A designed minibinder against phosphoribosylformylglycinamidine synthase

The target was phosphoribosylformylglycinamidine synthase from a Chloroflexota bacterium, in a sequence that may be a single domain of the enzyme, and the binder was a 67-residue minibinder. Nothing was measured at the bench: both the structures and the effects described here are the output of a structure prediction model.

Target sequence: MHRIEVFPKRYLPDTKGLGLVKEVIDLGITAVSDIRVVDIYWLDADLTSDELELICRGLLADPVTQEYQYDRDSRGGDGYHVI

Starting design: MSLKEFLERYSAGGKHYLVRFYDKNGEPIIIMEVVIHKGILRLIVREAKDEELFEELLKIVDRFFSN

Predicted complex (target, then binder):
Amino acid sequence: MHRIEVFPKRYLPDTKGLGLVKEVIDLGITAVSDIRVVDIYWLDADLTSDELELICRGLLADPVTQEYQYDRDSRGGDGYHVI
Amino acid sequence: MSLKEFLERYSAGGKHYLVRFYDKNGEPIIIMEVVIHKGILRLIVREAKDEELFEELLKIVDRFFSN
Repeated sequence: MHRIEVFPKRYLPDTKGLGLVKEVIDLGITAVSDIRVVDIYWLDADLTSDELELICRGLLADPVTQEYQYDRDSRGGDGYHVI
Repeated sequence: MSLKEFLERYSAGGKHYLVRFYDKNGEPIIIMEVVIHKGILRLIVREAKDEELFEELLKIVDRFFSN
């Protein structure tokens, strides 16, 4: 099982984050100044680092606008869900 | 193979987003996970320093990702 994060390059706008923060501000919520959104892909496959790199660069991330990281933080796999 | 075909074959548990909310000092104050699976949206609070604030933000996130 692999966890892949895909997110906008540094200095490029986070379009989902900007849309969300606009709605937050429009409702008068001033405690929040910035919102950042990371696309998360969980893959149920046995992949090498070379295969993960190819998938991220060639399929999951837009190489012009996005960056990626995979399996960076093994702690992140233990989140809980609302059912 | 396309992204859709790849995700249909290998992805687990639908589409996930990690949403981090920051204050004016750049400190994260709320972290939510958004899971969209088979047309159902679930919101999971991973970190929240202000419970009243997170309740207001849940409604906004639900609306934003439901469409």

The first mutant carried Leu3Arg/Tyr17Phe. Leu3, in the binder's first helix, lay against Leu59 of the target. Tyr17, in the first strand, covered the target's Lys16, Val37 and Asp39. Predicted affinity was essentially unchanged, so the starting design remained the current lead. Arg3 kept the contact with Leu59 and added side-chain hydrogen bonds to Tyr41 and to the backbone of Leu59, while a salt bridge between the binder's Arg63 and the target's Glu23 disappeared. Phe17 touched the same three residues as Tyr17. The tyrosine hydroxyl therefore seemed to matter little here, probably because the ring supplied most of the contact.

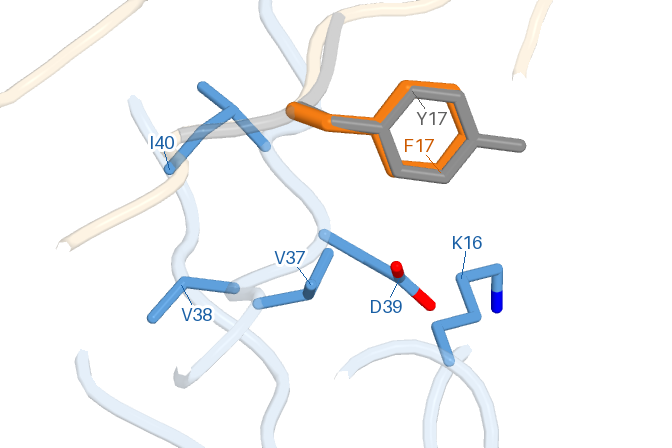
Close-up of Tyr17Phe with the target's Lys16, Val37, Val38, Asp39 and Ile40; the old side chain is gray, the new one orange and the target's residues blue. These views use one predicted model apiece and draw its polar contacts as dashes; a bond that most other predictions lack is treated as absent in the text.

The next mutant, again built on the starting design, combined Ala12Lys/His16Arg. Ala12, in the loop after the first helix, sat against the target's Met1 and shared a backbone hydrogen bond with Trp42. His16, at the beginning of the first strand, paired through its backbone with Ile40 and rested against Ile40 and Trp42. The mutant was predicted to bind about as well as the current lead, which was kept. Both new residues reproduced the contacts of the old ones. Arginine has a long aliphatic stretch beneath its charged end, which may be why it could replace histidine beside Ile40 and Trp42.

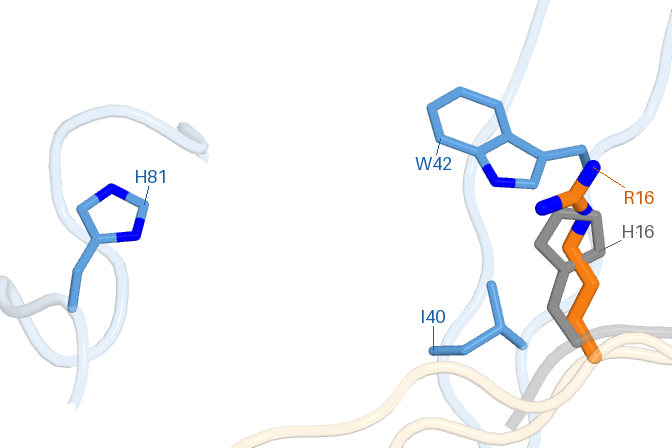
Close-up of His16Arg with the target's Ile40, Trp42 and His81.

Lys15Phe/Phe21Tyr changed two residues of the first strand. Lys15 lay along the target's Asp39 and Tyr41, and Phe21 was buried against Val32 and Ile35. This mutant was predicted to bind worse, and the starting design stayed in place. Phe15 made no lasting contact with the target, whereas Tyr21 still met Val32 and Ile35. One plausible reason is the loss of a positive charge near Asp39, but the added hydroxyl at position 21 could also have contributed, and the pair does not separate them.

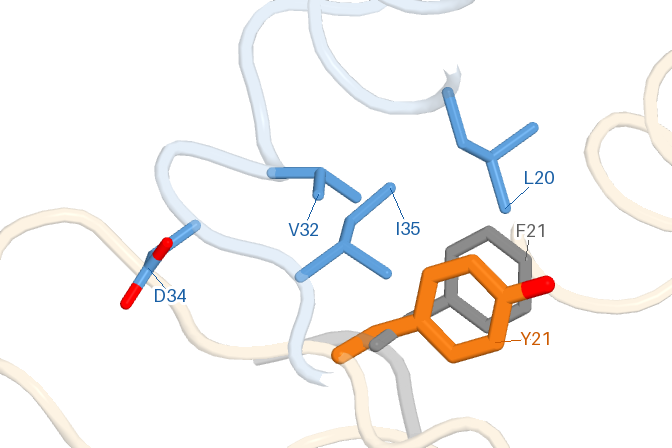
Close-up of Phe21Tyr with the target's Leu20, Val32, Asp34 and Ile35.

Phe6Ile/Ser11Phe came next. Phe6, in the first helix, filled a nonpolar patch formed by the target's Leu43, Ile55 and Leu59. Ser11, in the following loop, only grazed Trp42 and Leu43. Predicted affinity did not move appreciably, and the current lead was unchanged. Ile6 lost all of its predecessor's settled contacts, while Phe11 found Tyr41. The new aromatic contact may have made up for the smaller side chain at position 6, although neither substitution was tested alone.

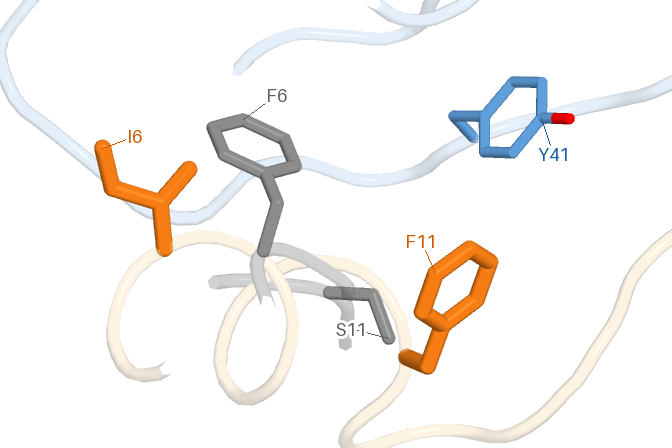
Close-up of Ser11Phe and Phe6Ile with the target's Tyr41, the old binder being laid onto the new pose.

Phe6Ile was then paired with Tyr17Phe, still on the starting design. The old residues had the contacts already described: Phe6 with Leu43, Ile55 and Leu59, and Tyr17 with Lys16, Val37 and Asp39. Once more there was no real change in predicted binding, and the lead was retained. Ile6 again held no steady contact, and Phe17 again matched tyrosine. The binder's Leu3 gained Leu54 and Ile55, and its Leu7 exchanged Tyr41 for Leu60. Neighboring leucines may thus have covered part of the surface that Phe6 had occupied.

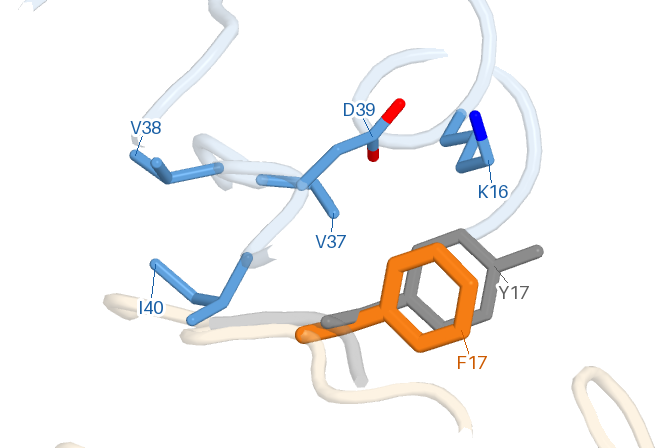
Close-up of Tyr17Phe with the target's Lys16, Val37, Val38, Asp39 and Ile40.

In the mutant Leu3Ile/Leu18Pro, the first substitution altered the helix residue resting on Leu59. The second altered Leu18, in the middle of the first strand, which shared a backbone hydrogen bond with the target's Val38 and lay against Ile40. Predicted affinity fell sharply, and the starting design was kept. Ile3 still touched Leu59, and Pro18 still appeared beside Val38 and Ile40, so the listed contacts do not account for so large a loss. Proline lacks the backbone N–H that strands normally use for pairing, and that is the likeliest cause.

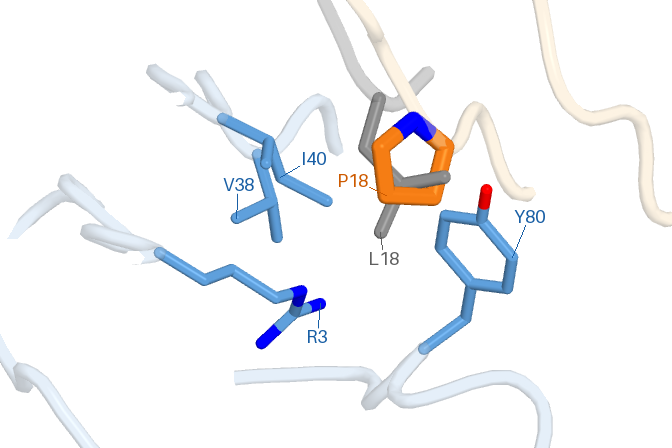
Close-up of Leu18Pro with the target's Arg3, Val38, Ile40 and Tyr80.

Leu3Lys/Ile60Thr joined a substitution in the first helix to one in the second. Leu3 rested on Leu59, and Ile60 reached the target's Val24 and Leu27. The mutant was predicted to bind better, and it became the current lead, so both substitutions were carried forward. Lys3 spread across Tyr41, Leu59 and Leu60, with side-chain hydrogen bonds to Tyr41 and the backbone of Leu60. Thr60 kept Leu27 and met Glu23 in place of Val24. The polar bonds of Lys3 may have helped, but Arg3 had made similar ones without benefit, so the share owed to each substitution remains open.

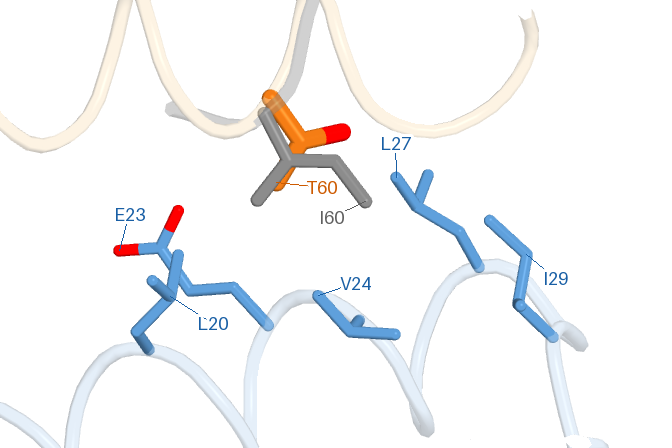
Close-up of Ile60Thr with the target's Leu20, Glu23, Val24, Leu27 and Ile29.

Built on this new lead, the next mutant was Lys15Gly/Ile44Pro. In the lead, neither Lys15, in the first strand, nor Ile44, in the third, had a steady contact with the target. Even so, predicted affinity fell, and the lead stood. Gly15 remained without contacts and Pro44 only brushed His81 and Ile83, while the binder's Leu53 lost its hold on Ala31 and Val32. Glycine and proline are both poorly suited to strands, so the damage may have been to the binder's own fold more than to any single contact.

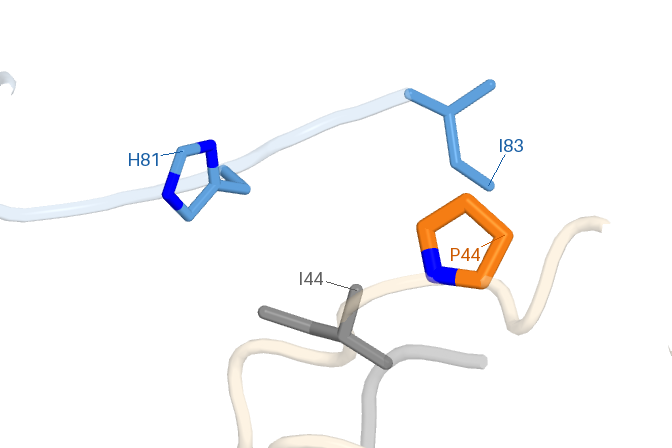
Close-up of Ile44Pro with the target's His81 and Ile83, the old binder being laid onto the new pose.

Tyr17Trp/Val19Ile enlarged two side chains in the first strand. Tyr17 covered Lys16, Val37 and Asp39, and Val19 rested on Val37. The mutant was predicted to bind far worse and was set aside. Trp17 kept Val37 and Asp39, adding a hydrogen bond to the latter, but lost Lys16; Ile19 kept Val37 and gained Leu20. Contacts were thus exchanged more than lost, and they do not explain the size of the drop. Extra bulk on this strand may have been hard to accommodate.

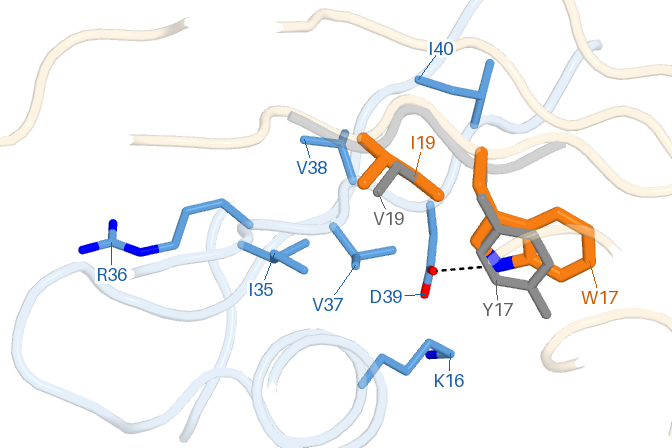
Close-up of Tyr17Trp and Val19Ile with the target's Lys16, Ile35, Arg36, Val37, Val38, Asp39 and Ile40.

Ser11Gly/Leu58Lys altered the loop after the first helix and a residue of the second. Ser11 made only passing contact with Trp42 and Leu43, and Leu58 had no settled partner on the target. Predicted affinity stayed level, and the current lead was not replaced. Gly11 grazed the same two residues, and Lys58 remained without a partner. Since neither original side chain contributed much contact, there was probably little for these substitutions to disturb.

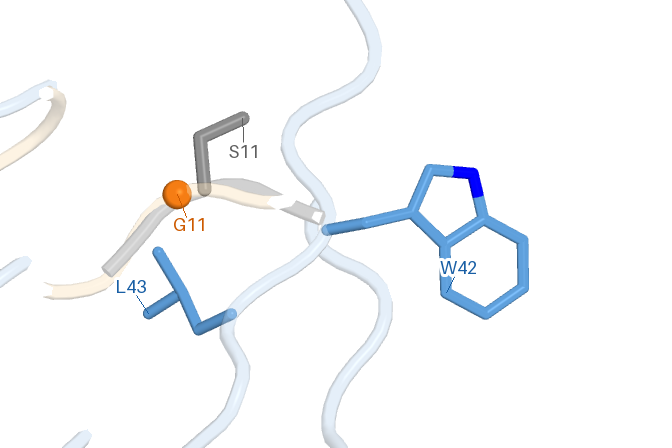
Close-up of Ser11Gly with the target's Trp42 and Leu43.

The following mutant was Phe21Ile/Leu43Gln. In the current lead, Phe21 was enclosed by the target's Leu20, Val32 and Ile35, whereas Leu43, in the third strand, had no steady contact. This pair was predicted to bind worse, and the lead was kept. Ile21 retained Val32 and Ile35 but not Leu20. Gln43 gained contact with Ile83, including a side-chain hydrogen bond to its backbone. That gain did not rescue the mutant, perhaps because isoleucine fills less of the nonpolar site than phenylalanine.

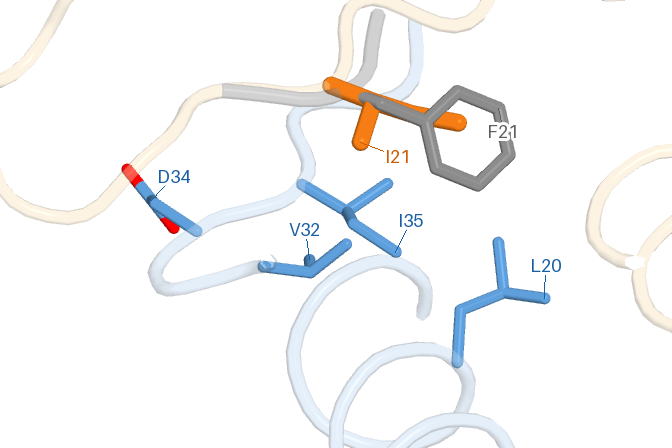
Close-up of Phe21Ile with the target's Leu20, Val32, Asp34 and Ile35.

Tyr10Arg/Asp23Tyr changed the end of the first helix and the loop after the first strand. Tyr10 shared a backbone hydrogen bond with the target's Asp44 and rested on Ala45; Asp23 only skimmed Ala31 and Ser33. The mutant was predicted to bind much worse, and the lead was unaltered. Arg10 kept the backbone bond but left Ala45, while the backbone of Tyr23 gained a hydrogen bond to Ser33. Loss of the aromatic ring at position 10 is a reasonable suspect, though Asp23Tyr cannot be excluded.

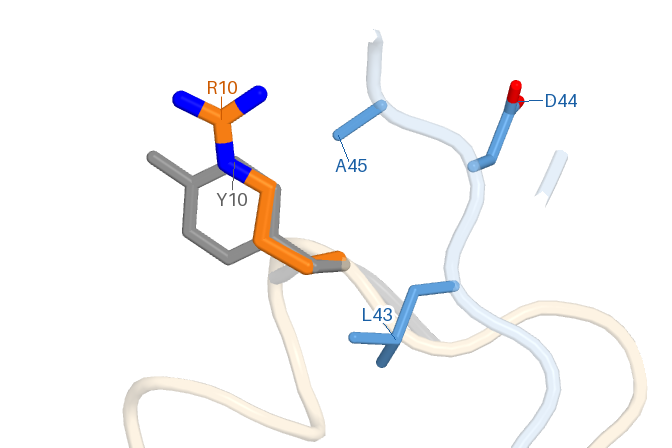
Close-up of Tyr10Arg with the target's Leu43, Asp44 and Ala45.

Arg20Ala/Ile44Met followed. Arg20, in the first strand, paired through its backbone with the target's Arg36, and its side chain lay near the similarly charged Arg72. Ile44, in the third strand, lacked a steady contact. Predicted affinity declined, and the substitutions were not carried forward. Ala20 preserved the backbone pairing and removed the nearby like charge, and Met44 still had no partner. Relief of that repulsion evidently brought no net gain in the model, and the direct contacts leave the decline unexplained.

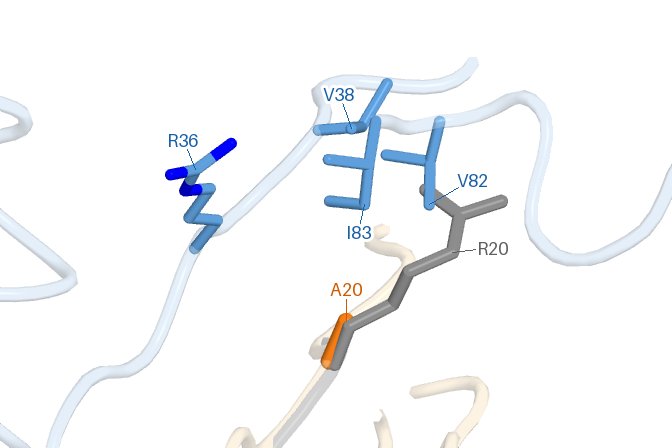
Close-up of Arg20Ala with the target's Arg36, Val38, Val82 and Ile83.

Phe21Tyr was tried again, now on the current lead and together with Arg46Asn. Phe21 rested in its pocket of Leu20, Val32 and Ile35, and Arg46, in the third strand, skimmed Gly79. The predicted loss of affinity was large, and the lead remained. Tyr21 kept Val32 and Ile35 but gave up Leu20, and Asn46 still only skimmed Gly79. A hydroxyl placed in such nonpolar surroundings is a likely cost, although the removal of Arg46's positive charge may also have counted.

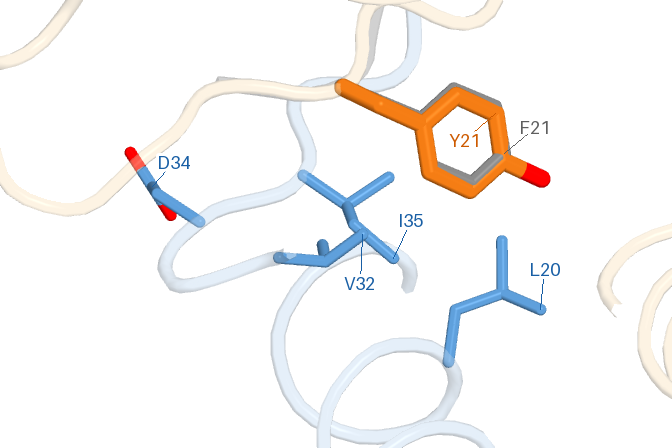
Close-up of Phe21Tyr with the target's Leu20, Val32, Asp34 and Ile35.

His16Arg also returned, this time with Leu43Tyr. His16 paired through its backbone with Ile40 and lay against Ile40 and Trp42, while Leu43 had no lasting contact. Predicted affinity rose, and this mutant became the current lead, adding both substitutions to Lys3 and Thr60. Arg16 repeated the contacts of histidine. Tyr43 covered His81 and Ile83 and formed a backbone hydrogen bond with His81. The broad aromatic ring probably accounts for part of the gain, since Arg16 had changed little beside Ala12Lys, but Leu43Tyr was never tested alone.

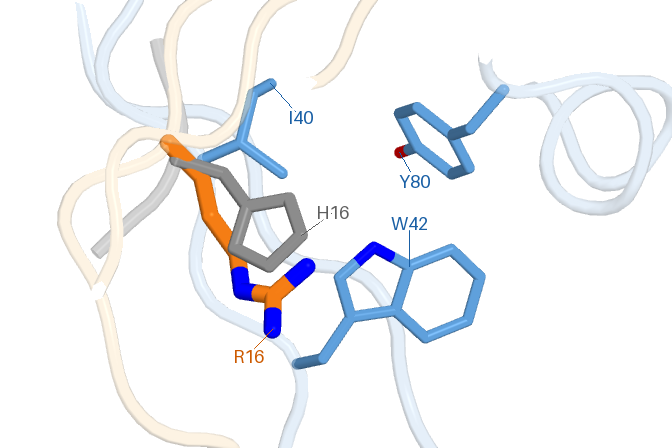
Close-up of His16Arg with the target's Ile40, Trp42 and Tyr80.

On this lead, Arg16Leu/Tyr17Pro replaced two adjacent residues of the first strand. Arg16 held Ile40 and Trp42, and Tyr17 held Lys16, Val37 and Asp39. The mutant was predicted to bind far worse, and the lead was retained. Leu16 kept only the backbone bond to Ile40, and Pro17 did little more than graze Val38. A backbone pairing between the binder's Leu41 and the target's Ile83 also vanished. Proline's poor fit within a strand probably contributed, as did the loss of the tyrosine ring.

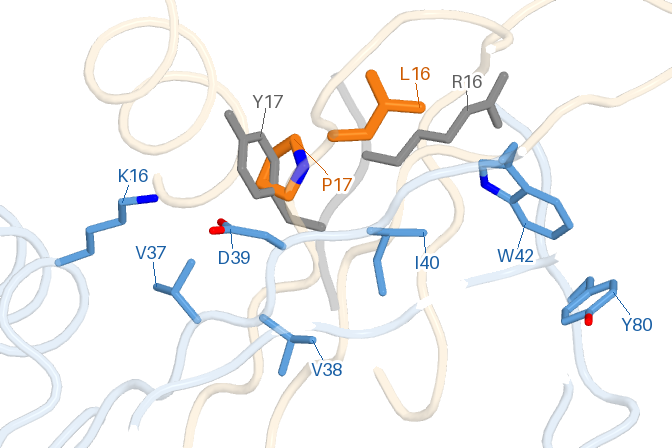
Close-up of Arg16Leu and Tyr17Pro with the target's Lys16, Val37, Val38, Asp39, Ile40, Trp42 and Tyr80.

Leu41Ile/Leu57Asn affected the third strand and the second helix. Leu41 paired through its backbone with Ile83 and rested on it, and Leu57 sat between Val24 and Val32. Predicted affinity dropped steeply, leaving the lead as it was. Ile41 had no steady contact, and Asn57 touched only Ile29. A polar amide is a poor match for the nonpolar surface around Val24 and Val32, which may explain part of the drop; the lost pairing at position 41 may explain some of the rest.

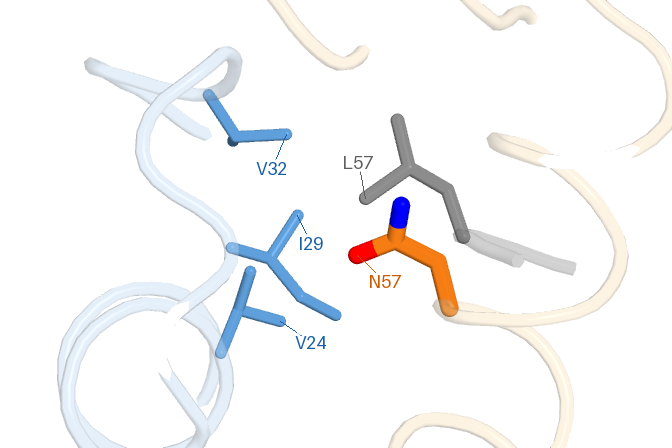
Close-up of Leu57Asn with the target's Val24, Ile29 and Val32.

Arg42Tyr/Phe64Ile was then introduced. Arg42, in the third strand, lay against Tyr80 and Val82, and Phe64, near the end of the second helix, covered Lys16, Gly19, Leu20 and Glu23. The mutant was predicted to bind worse, and the lead was kept. Tyr42 met the same two residues as arginine, but Ile64 reached only Leu20 and Glu23. The smaller, nonaromatic side chain probably left part of the target's helix uncovered.

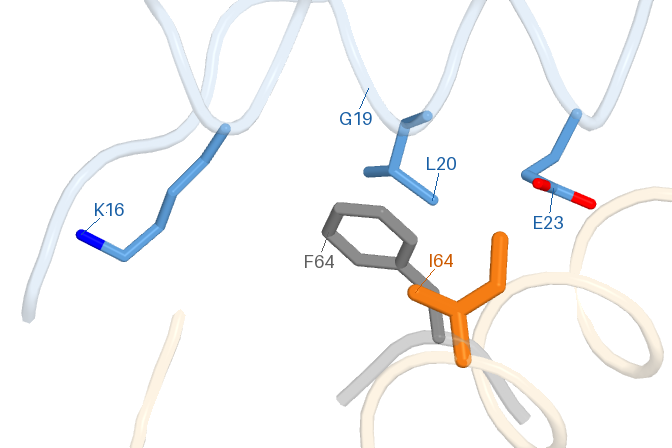
Close-up of Phe64Ile with the target's Lys16, Gly19, Leu20 and Glu23.

Leu18Glu/Arg63Glu placed two acidic residues in the binder. Leu18, in the first strand, paired with the backbone of Val38 and rested on Val38 and Ile40; Arg63, in the second helix, lightly touched Glu23 and Leu27. Predicted affinity fell, and the lead was unchanged. Glu18 kept the backbone bond and Ile40 and formed a salt bridge with the target's Arg3, but it also lay near the like-charged Glu5. Glu63 had no steady contact. The salt bridge may not have repaid the cost of a charge at a largely nonpolar position.

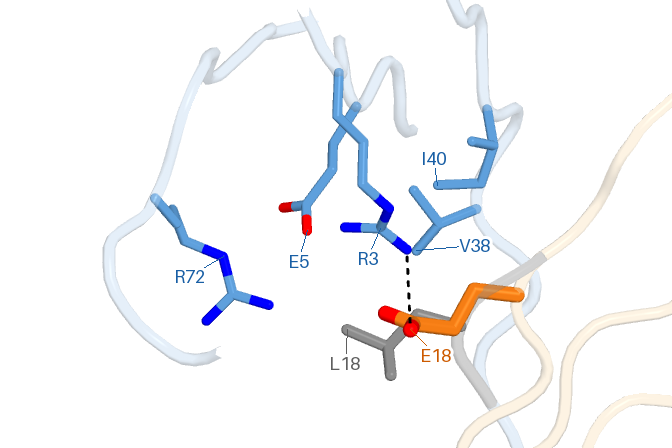
Close-up of Leu18Glu with the target's Arg3, Glu5, Val38, Ile40 and Arg72.

The best design overall was therefore the mutant carrying Leu3Lys/His16Arg/Leu43Tyr/Ile60Thr, predicted to bind far better than the starting design.

Final design: MSKKEFLERYSAGGKRYLVRFYDKNGEPIIIMEVVIHKGILRYIVREAKDEELFEELLKTVDRFFSN

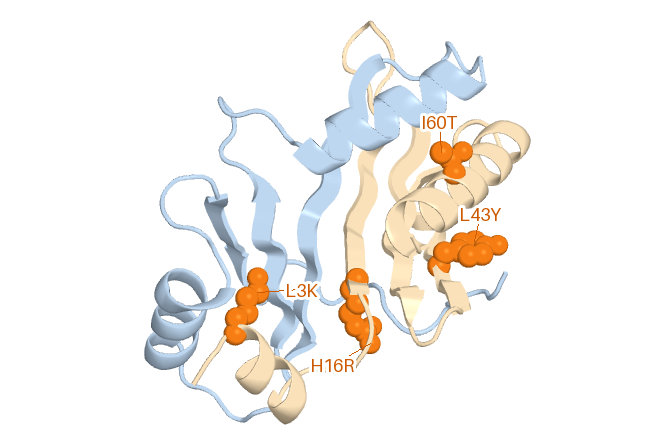
The whole final complex, with the target in pale blue, the binder in pale orange and the side chains that differ from the start shown as orange spheres.

Taken together, the predictions favored a binder whose first strand pairs with the target's exposed strand from Ser33 to Trp42. Proline was costly in both mutants that placed it in that strand, at positions 18 and 17. At position 17 an aromatic ring of moderate size was favored: phenylalanine matched tyrosine, whereas the mutants with tryptophan or proline fared much worse. Position 18 appeared to want a nonpolar side chain. Position 21 favored phenylalanine, since every mutant with tyrosine or isoleucine there lost predicted affinity, always alongside a second substitution. Arginine suited position 16, beside Ile40 and Trp42.

The second helix called for nonpolar side chains facing the target's Val24, Val32 and Leu20, with leucine at position 57 and phenylalanine at position 64 the favored choices. Threonine at position 60 was acceptable at the edge of this surface. In the first helix, lysine at position 3 could combine nonpolar contact with hydrogen bonds near Tyr41 and Leu60, and tyrosine was favored at position 10. In the third strand, tyrosine at position 43 offered a broad surface to His81 and Ile83, and leucine at position 41 was best left in place. By contrast, positions 6 and 11 tolerated change in the combinations tried. The predictions advised against proline in the strands, polar groups facing the nonpolar pockets, and smaller replacements for the buried aromatic residues at positions 21 and 64. Because every mutant carried two substitutions, these preferences are inferences about positions, not isolated effects.